The binder covered a surface of the target, a DUF2799 domain-containing protein from Gammaproteobacteria, where a helix bearing exposed nonpolar side chains lay beside a loop of mixed hydrophobic and acidic character.

Target sequence: MKRIFFLLTIFIIAGCASQNDFPDSANTQAWQVYGQERAEKGFVEHTKQDLIKQSGLGTLNDEAIKAYRQGYLIGQKQYCSQNASWLGSTGQAYRGICDNIDPFFRQDYMSGVQSHADSL

Starting binder, a 121-residue nanobody (VHH): QGQLVESGGGLVQPGGSLRLSCADAGDFFSTFLMAWYRQAPGKERELVARITSGGNTGYADFVKGRFTISRDNAKSTLYLQMNSLKPEDTAMYYCARLNLDPTTLNHNWYWGQGTRVTVSA

Predicted starting complex, target first:
């Protein structure tokens, strides 16, 4: 895992959340970084309702939601460019975030999963 | 967002080979997932093969090792080597680029005009 806080091409703002915390509602750039990191880890994109509900914020401005979605798409592009069969062969989870972008990703992943099972 | 231009199609006998090329006139070719689709008369367009920006390839089952997708990032060109061609491979072949645009939140396939492949005795 890269130490992304020092190697990212985008600036990390002081309000950047810990691995499990949501950013401050006013920090649009931190929301972009959060979305990108979430997709790079392979997690499913939050809906608007999920963001509001789980963050405890009660409301979240449209700029923050848009920034989150923009960052998520950036990270999704990166995540879906990896070797899916390697992901499966190493026993890592795939949560389906590439299915609507690259339909061969899941096929390649499942081939890797079969290869992993055969090697045990 | 550059135009995609296919070439290399033509008439070939069963068992023959063709190499399709697709030139991307735009910037950032190396960052895109690229694909070949085909459409036979009266049928829907279907995915043949794709190659990710990281170079990972995937193929439809009907290819069965007969086709090879590749890219040359220095020339901004996508290729499809087609071997052991069959009459059912007759179709218009399209180059496609997946446009994931974070600015607009759009994700759309960008299509070339196509190159025709005819496989007949």
């Amino acid at each position: 895992m890269k130490r992304i806080f020092f190697l990212l091409t985008i600036f990390i703002i002081a309000g950047c959340a810990s691995q499990n915390d949501f950013p401050d509602s006013a920090n649009t750039q931190a929301w972009q970084v959060y979305g990108q990191e979430r997709a790079e880890k392979g997690f499913v994109e939050h809906t608007k309702q999920d963001l509001i509900k789980q963050s405890g914020l009660g409301t979240l401005n449209d700029e923050a939601i848009k920034a989150y979605r923009q960052g998520y798409l950036i990270g999704q592009k990166q995540y879906c460019s990896q070797n899916a069969s390697w992901l499966g062969s190493t026993g890592q989870a795939y949560r389906g975030i590439c299915d609507n972008i690259d339909p061969f990703f899941r096929q390649d992943y499942m081939s890797g999963v079969q290869s992993h099972a055969d090697s045990l | 967002q550059g135009q995609l231009v296919e070439s290399g199609g033509g008439l070939v006998q069963p068992g023959g080979s063709l190499r399709l090329s697709c030139a991307d006139a735009g910037d950032f070719f190396s960052t895109f997932l690229m694909a070949w689709y085909r459409q036979a008369p009266g049928k829907e367009r279907e995915l043949v093969a794709r190659i990710t920006s990281g170079g990972n390839t995937g193929y439809a089952d009907f290819v069965k090792g007969r086709f090879t997708i590749s890219r040359d990032n220095a020339k901004s060109t996508l290729y499809l080597q087609m071997n052991s061609l069959k009459p059912e491979d007759t179709a218009m072949y399209y180059c496609a680029r997946l446009n994931l645009d974070p600015t607009t939140l759009n994700h759309n396939w960008y299509w070339g005009q196509g190159t025709r492949v005819t496989v007949s005795a």

Numbering is sequential along each chain and follows no antibody scheme. Initially, the binder's third complementarity-determining region (CDR3) lay along the target helix from Arg69 to Lys77 and reached target Ile101. CDR1, CDR2 and a framework leucine covered the adjoining target surface, including Asp102, Pro103, Phe104 and Asp108. All structures and outcomes were computed, and none was confirmed by experiment. Each round compared a variant with the parent sequence, the best design up to that point.

## Round 1: Pro102Ser

With Pro102Ser applied, predicted binding was greatly reduced. In CDR3, Pro102 had rested against target Gln70 and Ile74, with a backbone hydrogen bond to Gln70. The variant could not be placed reliably on the target. A small polar serine probably offered too little nonpolar surface to this part of the helix.

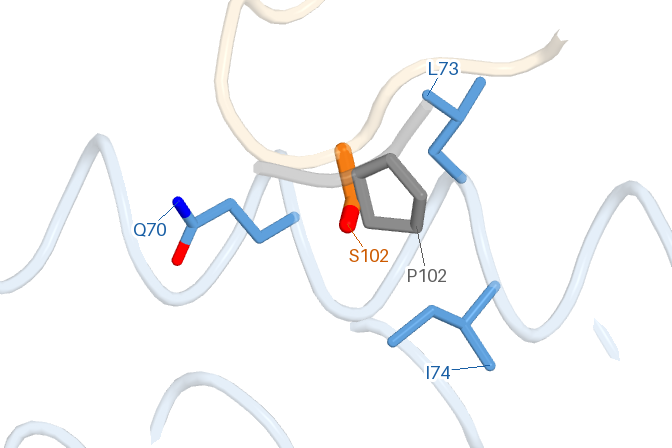
Pro102Ser is shown with target Gln70, Leu73 and Ile74, with the old side chain in gray, the new one in orange and target residues in blue. Only one of the repeated predictions is pictured each time, with dashes for its possible hydrogen bonds; the text counts only contacts that most of the models share.

## Round 2: His107Ile

In silico, His107Ile raised the expected affinity. The CDR3 histidine had only grazed target Asn100, whereas isoleucine packed against target Leu73. Replacing a marginal polar contact with a hydrophobic one plausibly explained the gain, and the variant became the parent sequence.

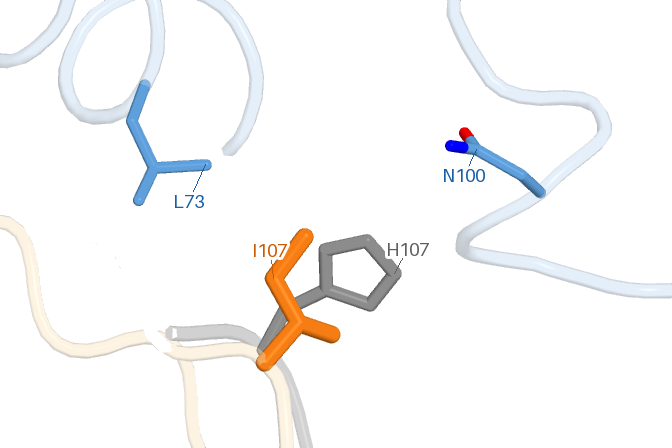
His107Ile is shown with target Leu73 and Asn100.

## Round 3: Thr52Ser and Pro102Met

Together, Thr52Ser and Pro102Met were predicted to weaken binding. In CDR2, Ser52 hydrogen-bonded to the backbone of target Ser81, which threonine had only brushed in the parent sequence. Met102 lay against target Gln70 and Ile74 but lacked proline's backbone hydrogen bond, while binder Leu105 gained contact with target Leu73. The lost bond may have mattered, although neither substitution was tested alone. Both were dropped.

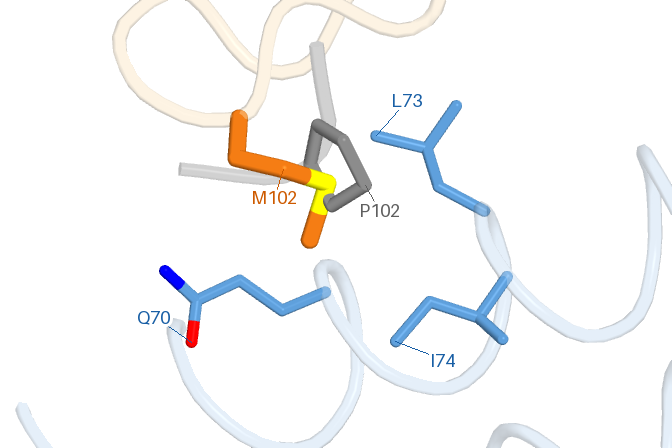
Pro102Met is shown with target Gln70, Leu73 and Ile74.

## Round 4: Leu33Tyr and Arg50Tyr

As modelled, Leu33Tyr with Arg50Tyr made the binder adhere far less well. Leu33 in CDR1 had contacted target Asp102, while Arg50 in CDR2 had lain against target Phe104 and formed salt bridges with Asp102 and Asp108. No dependable complex emerged. Lost positive charge, added aromatic bulk or both could have been responsible.

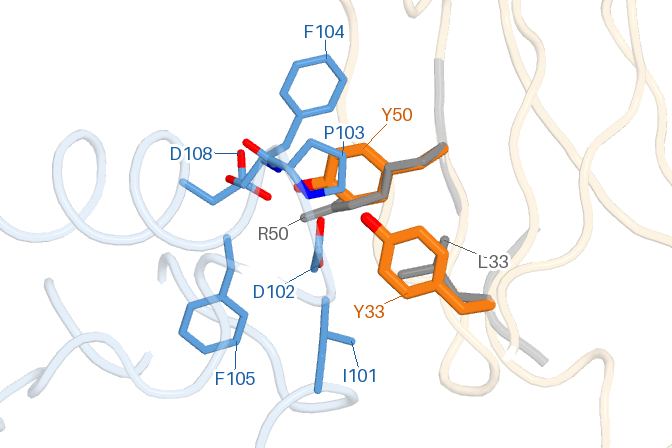
Leu33Tyr and Arg50Tyr are overlaid on the parent pose, near target Asp102, Phe104 and Asp108.

## Round 5: Leu98Val

With Leu98Val, the computed association deteriorated sharply. Leu98 in CDR3 had packed against target Ile101, which the shorter valine scarcely reached. Target Leu73 also lost contact with binder Leu100 and gained it with binder Leu105. Since valine is also hydrophobic, the position appeared to need leucine's reach and shape.

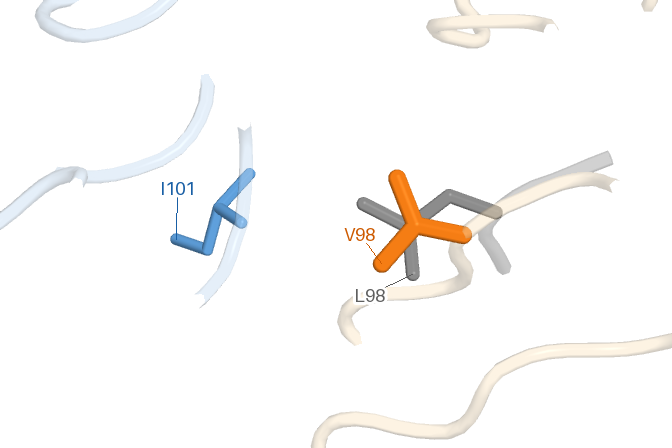
Leu98Val is shown with target Ile101.

## Round 6: Gly58Phe

With Gly58Phe in place, modelled binding was much reduced. Gly58 in CDR2 had made only glancing contact with target Phe104, and the variant had no well-defined binding position. Glycine lacks a side chain, so the added ring may have obstructed a close approach between the proteins.

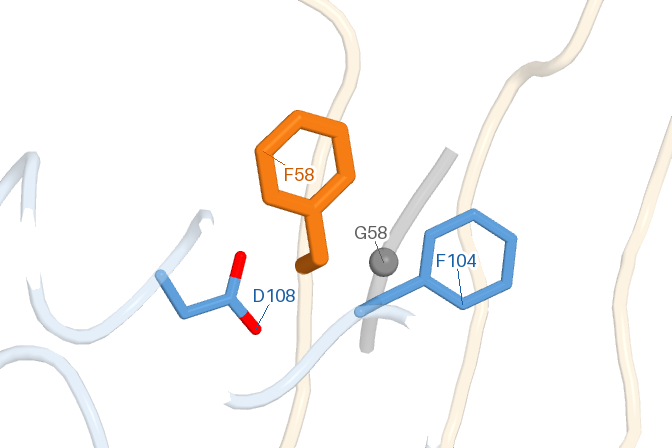
Gly58Phe is shown with target Phe104 and Asp108.

## Round 7: Thr104Gly and Leu105Gly

In silico, Thr104Gly with Leu105Gly lowered the expected affinity steeply. In CDR3, Thr104 had made no consistent target contact, but Leu105 had rested on target Arg69 and Gln70. The variant's placement was uncertain. Adjacent glycines removed the leucine side chain and probably loosened the loop, effects that could not be separated.

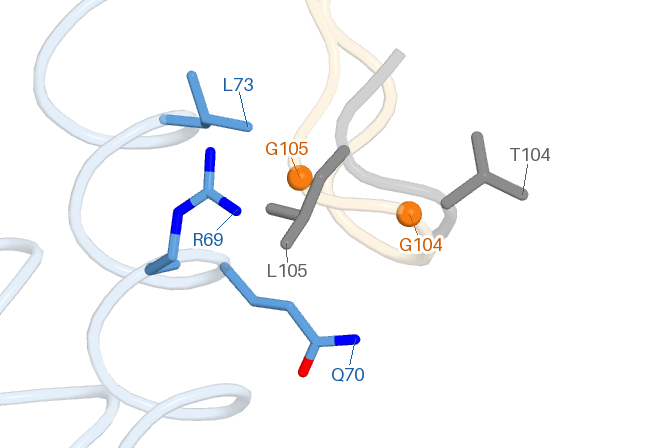
Thr104Gly and Leu105Gly are shown with target Arg69, Gln70 and Leu73.

## Round 8: Leu100Ile

Leu100Ile was predicted to strengthen binding. Both side chains at this CDR3 position packed against target Leu73, Lys77 and Ile101, so the contacts did not explain the gain. Isoleucine branches closer to the backbone and may have fitted the same site more snugly. It joined Ile107 in the parent sequence.

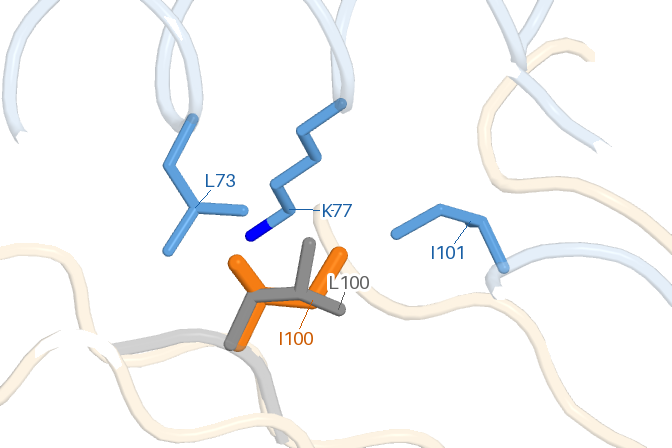
Leu100Ile is shown with target Leu73, Lys77 and Ile101.

## Round 9: Leu33Ile and Ile107Tyr

In the model, Leu33Ile with Ile107Tyr left the binder with a far weaker hold on the target. Binder Leu33 had contacted target Asp102, and binder Ile107 had contacted target Leu73. The variant gave no trustworthy arrangement to inspect. Either altered branching at position 33 or a larger, more polar ring at 107 might have disturbed the fit.

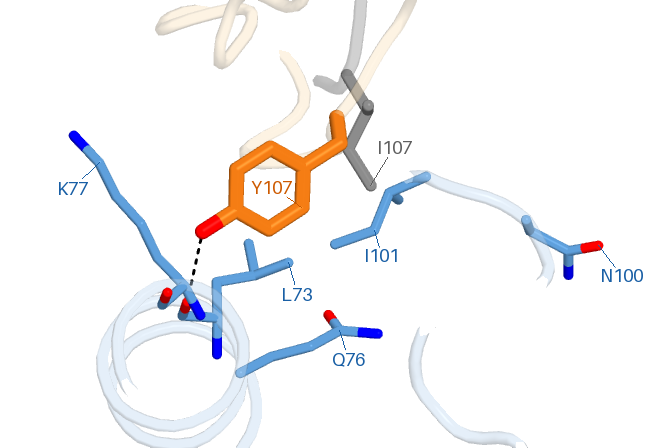
Ile107Tyr is shown with target Leu73, Gln76, Lys77, Asn100 and Ile101.

## Round 10: Pro102Val and Thr103Ala

With Pro102Val and Thr103Ala, the predicted association improved. In the parent sequence at this stage, Pro102 packed only against target Ile74. Valine kept that contact and added packing and a backbone hydrogen bond with target Gln70. Ala103 preserved threonine's backbone bond to Gln70, which required no side-chain hydroxyl. In CDR1, Phe32 also gained contact with target Lys77, Cys80 and Ile101. Neither substitution could be credited alone, and both were carried forward.

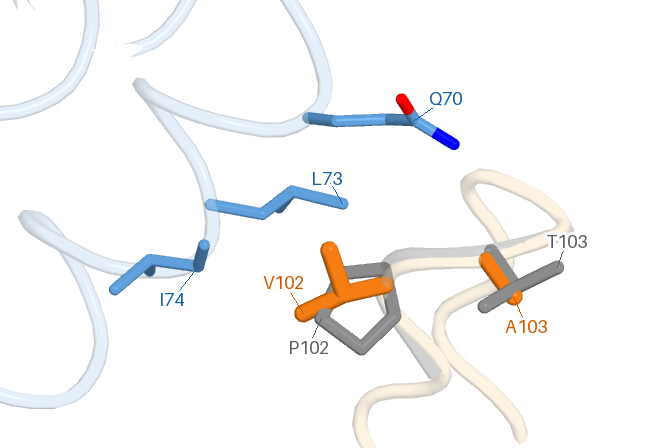
Pro102Val and Thr103Ala are shown with target Gln70, Leu73 and Ile74.

## Round 11: Leu98Lys

With Leu98Lys applied, computed binding was severely reduced. Leucine had rested on target Ile101, and the lysine variant could not be positioned with confidence. Lysine had ample length, but its charged tip was probably costly to bury against a nonpolar partner.

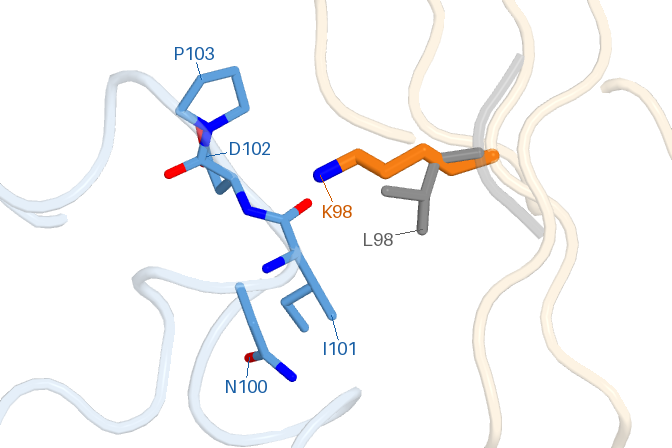
Leu98Lys is overlaid on the parent pose, near target Asn100, Ile101, Asp102 and Pro103.

## Round 12: Arg50Trp

In silico, Arg50Trp greatly lowered the expected affinity. No reliable complex was obtained, and tryptophan could not reproduce arginine's salt bridges to target Asp102 and Asp108. Unlike round 4, this substitution isolated position 50, suggesting that an aromatic ring was a poor replacement for a flexible, positively charged side chain there.

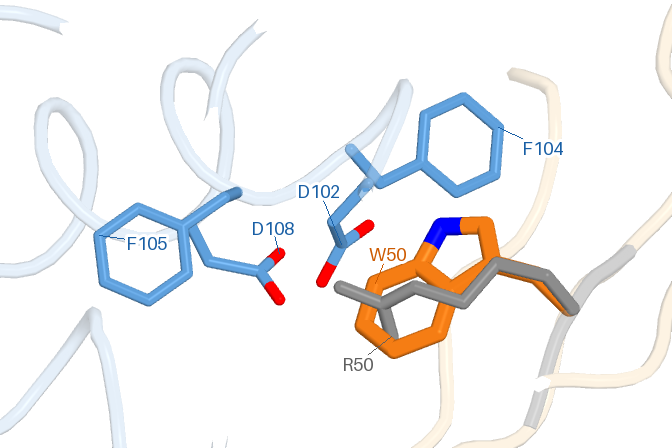
Arg50Trp is overlaid on the parent pose, near target Asp102, Phe104, Phe105 and Asp108.

## Round 13: Leu33Val

Leu33Val was predicted to weaken binding greatly. Leucine had reached target Asp102, but valine made no lasting target contact. Neighbouring binder Phe32 also lost its packing against target Lys77, Cys80 and Ile101, although binder Val102 gained contact with target Leu73. Shortening the side chain apparently unsettled this part of CDR1.

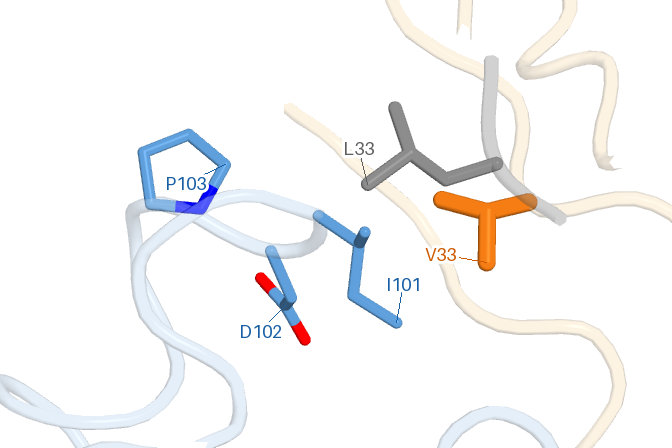
Leu33Val is shown with target Ile101, Asp102 and Pro103.

## Round 14: Leu98Tyr

As modelled, Leu98Tyr made the binder far less adherent. Leucine's contact with target Ile101 gave way to an uncertain binding arrangement, perhaps because the ring was too bulky. Taken with the valine and lysine variants, this pointed to a narrow tolerance for changes in size or polarity.

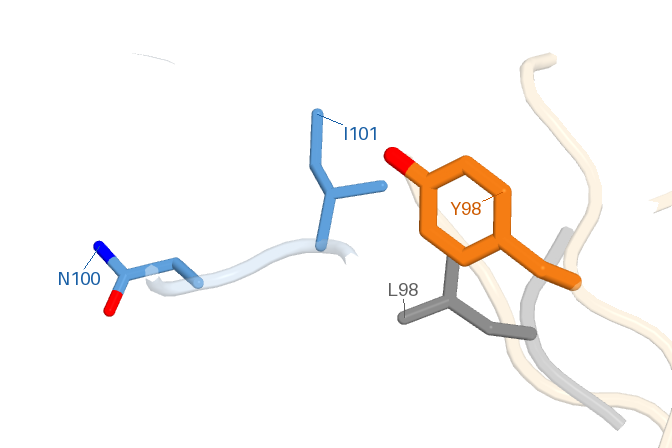
Leu98Tyr is shown with target Asn100 and Ile101.

## Round 15: Gly58Tyr and Leu105Tyr

With Gly58Tyr and Leu105Tyr, the computed association deteriorated severely. Binder Gly58 had skimmed target Phe104, while binder Leu105 had packed against target Arg69, Gln70 and Leu73. The variant found no convincing placement. Crowding at position 58 would be consistent with round 6, but the separate effect of Leu105Tyr remained unknown.

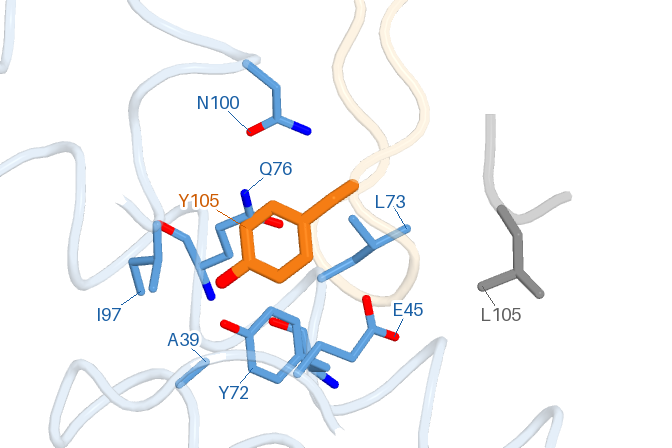
Leu105Tyr is overlaid on the parent pose, with target residues including Tyr72, Leu73 and Gln76.

## Round 16: Leu105Glu

With Leu105Glu applied, predicted binding was reduced. Glutamate kept leucine's contacts with target Arg69, Gln70 and Leu73 but formed no salt bridge with Arg69. Binder Trp109 gained contact with target Pro103, while binder Phe32 lost its packing. A charge beside nonpolar Leu73 may have been unfavorable, and the parent sequence was retained.

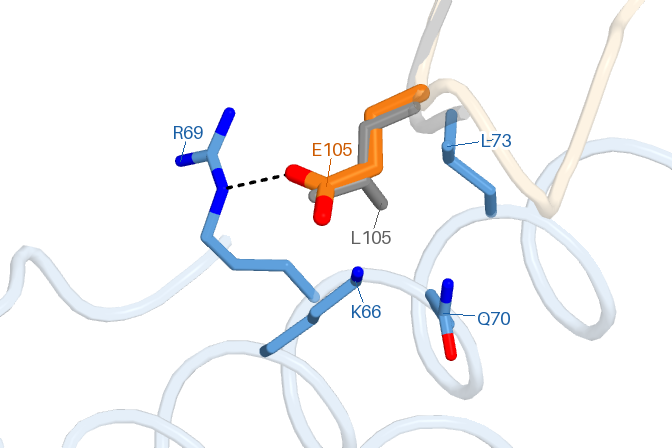
Leu105Glu is shown with target Lys66, Arg69, Gln70 and Leu73.

## Final design and target preferences

The best design carried Leu100Ile, Pro102Val, Thr103Ala and His107Ile. It was predicted to bind far better than the starting sequence, although confidence in its modelled interface was moderate.

Final sequence: QGQLVESGGGLVQPGGSLRLSCADAGDFFSTFLMAWYRQAPGKERELVARITSGGNTGYADFVKGRFTISRDNAKSTLYLQMNSLKPEDTAMYYCARLNIDVATLNINWYWGQGTRVTVSA

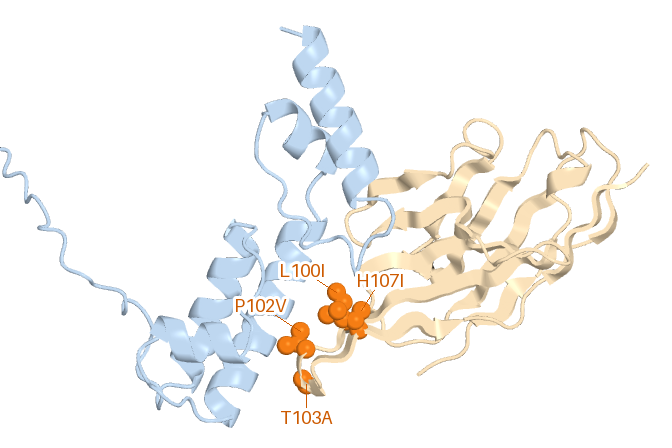
The final complex is shown with the target in pale blue, the binder in pale orange and the side chains that differ from the start as orange spheres.

The predictions favored an aliphatic CDR3 over the target's helix and Ile101. Binder Leu98 met target Ile101, Ile100 spanned target Leu73, Lys77 and Ile101, and Leu105 covered target Arg69, Gln70 and Leu73. Binder Ile107, first modelled against target Leu73, ended against Ile101. The compact, nonpolar binder residues Val102 and Ala103 were favored as a pair, with their backbones hydrogen-bonded to target Gln70.

At the acidic patch, the predictions favored a positively charged binder Arg50 bridging target Asp102 and Asp108, with binder Leu33 long enough to reach Asp102. Binder Phe32, Leu47 and Asn56 were never varied but completed the interface: Phe32 lay against target Lys77, Cys80 and Ile101, Leu47 covered target Pro103 and Phe104, and Asn56 hydrogen-bonded to the target backbone at Ser81 and Gln82.

In the binder, the predictions disfavored shortening Leu33 or Leu98, placing aromatic rings at positions 50, 58 or 98, and introducing lysine at 98, serine at 102, glutamate at 105 or paired glycines at 104 and 105.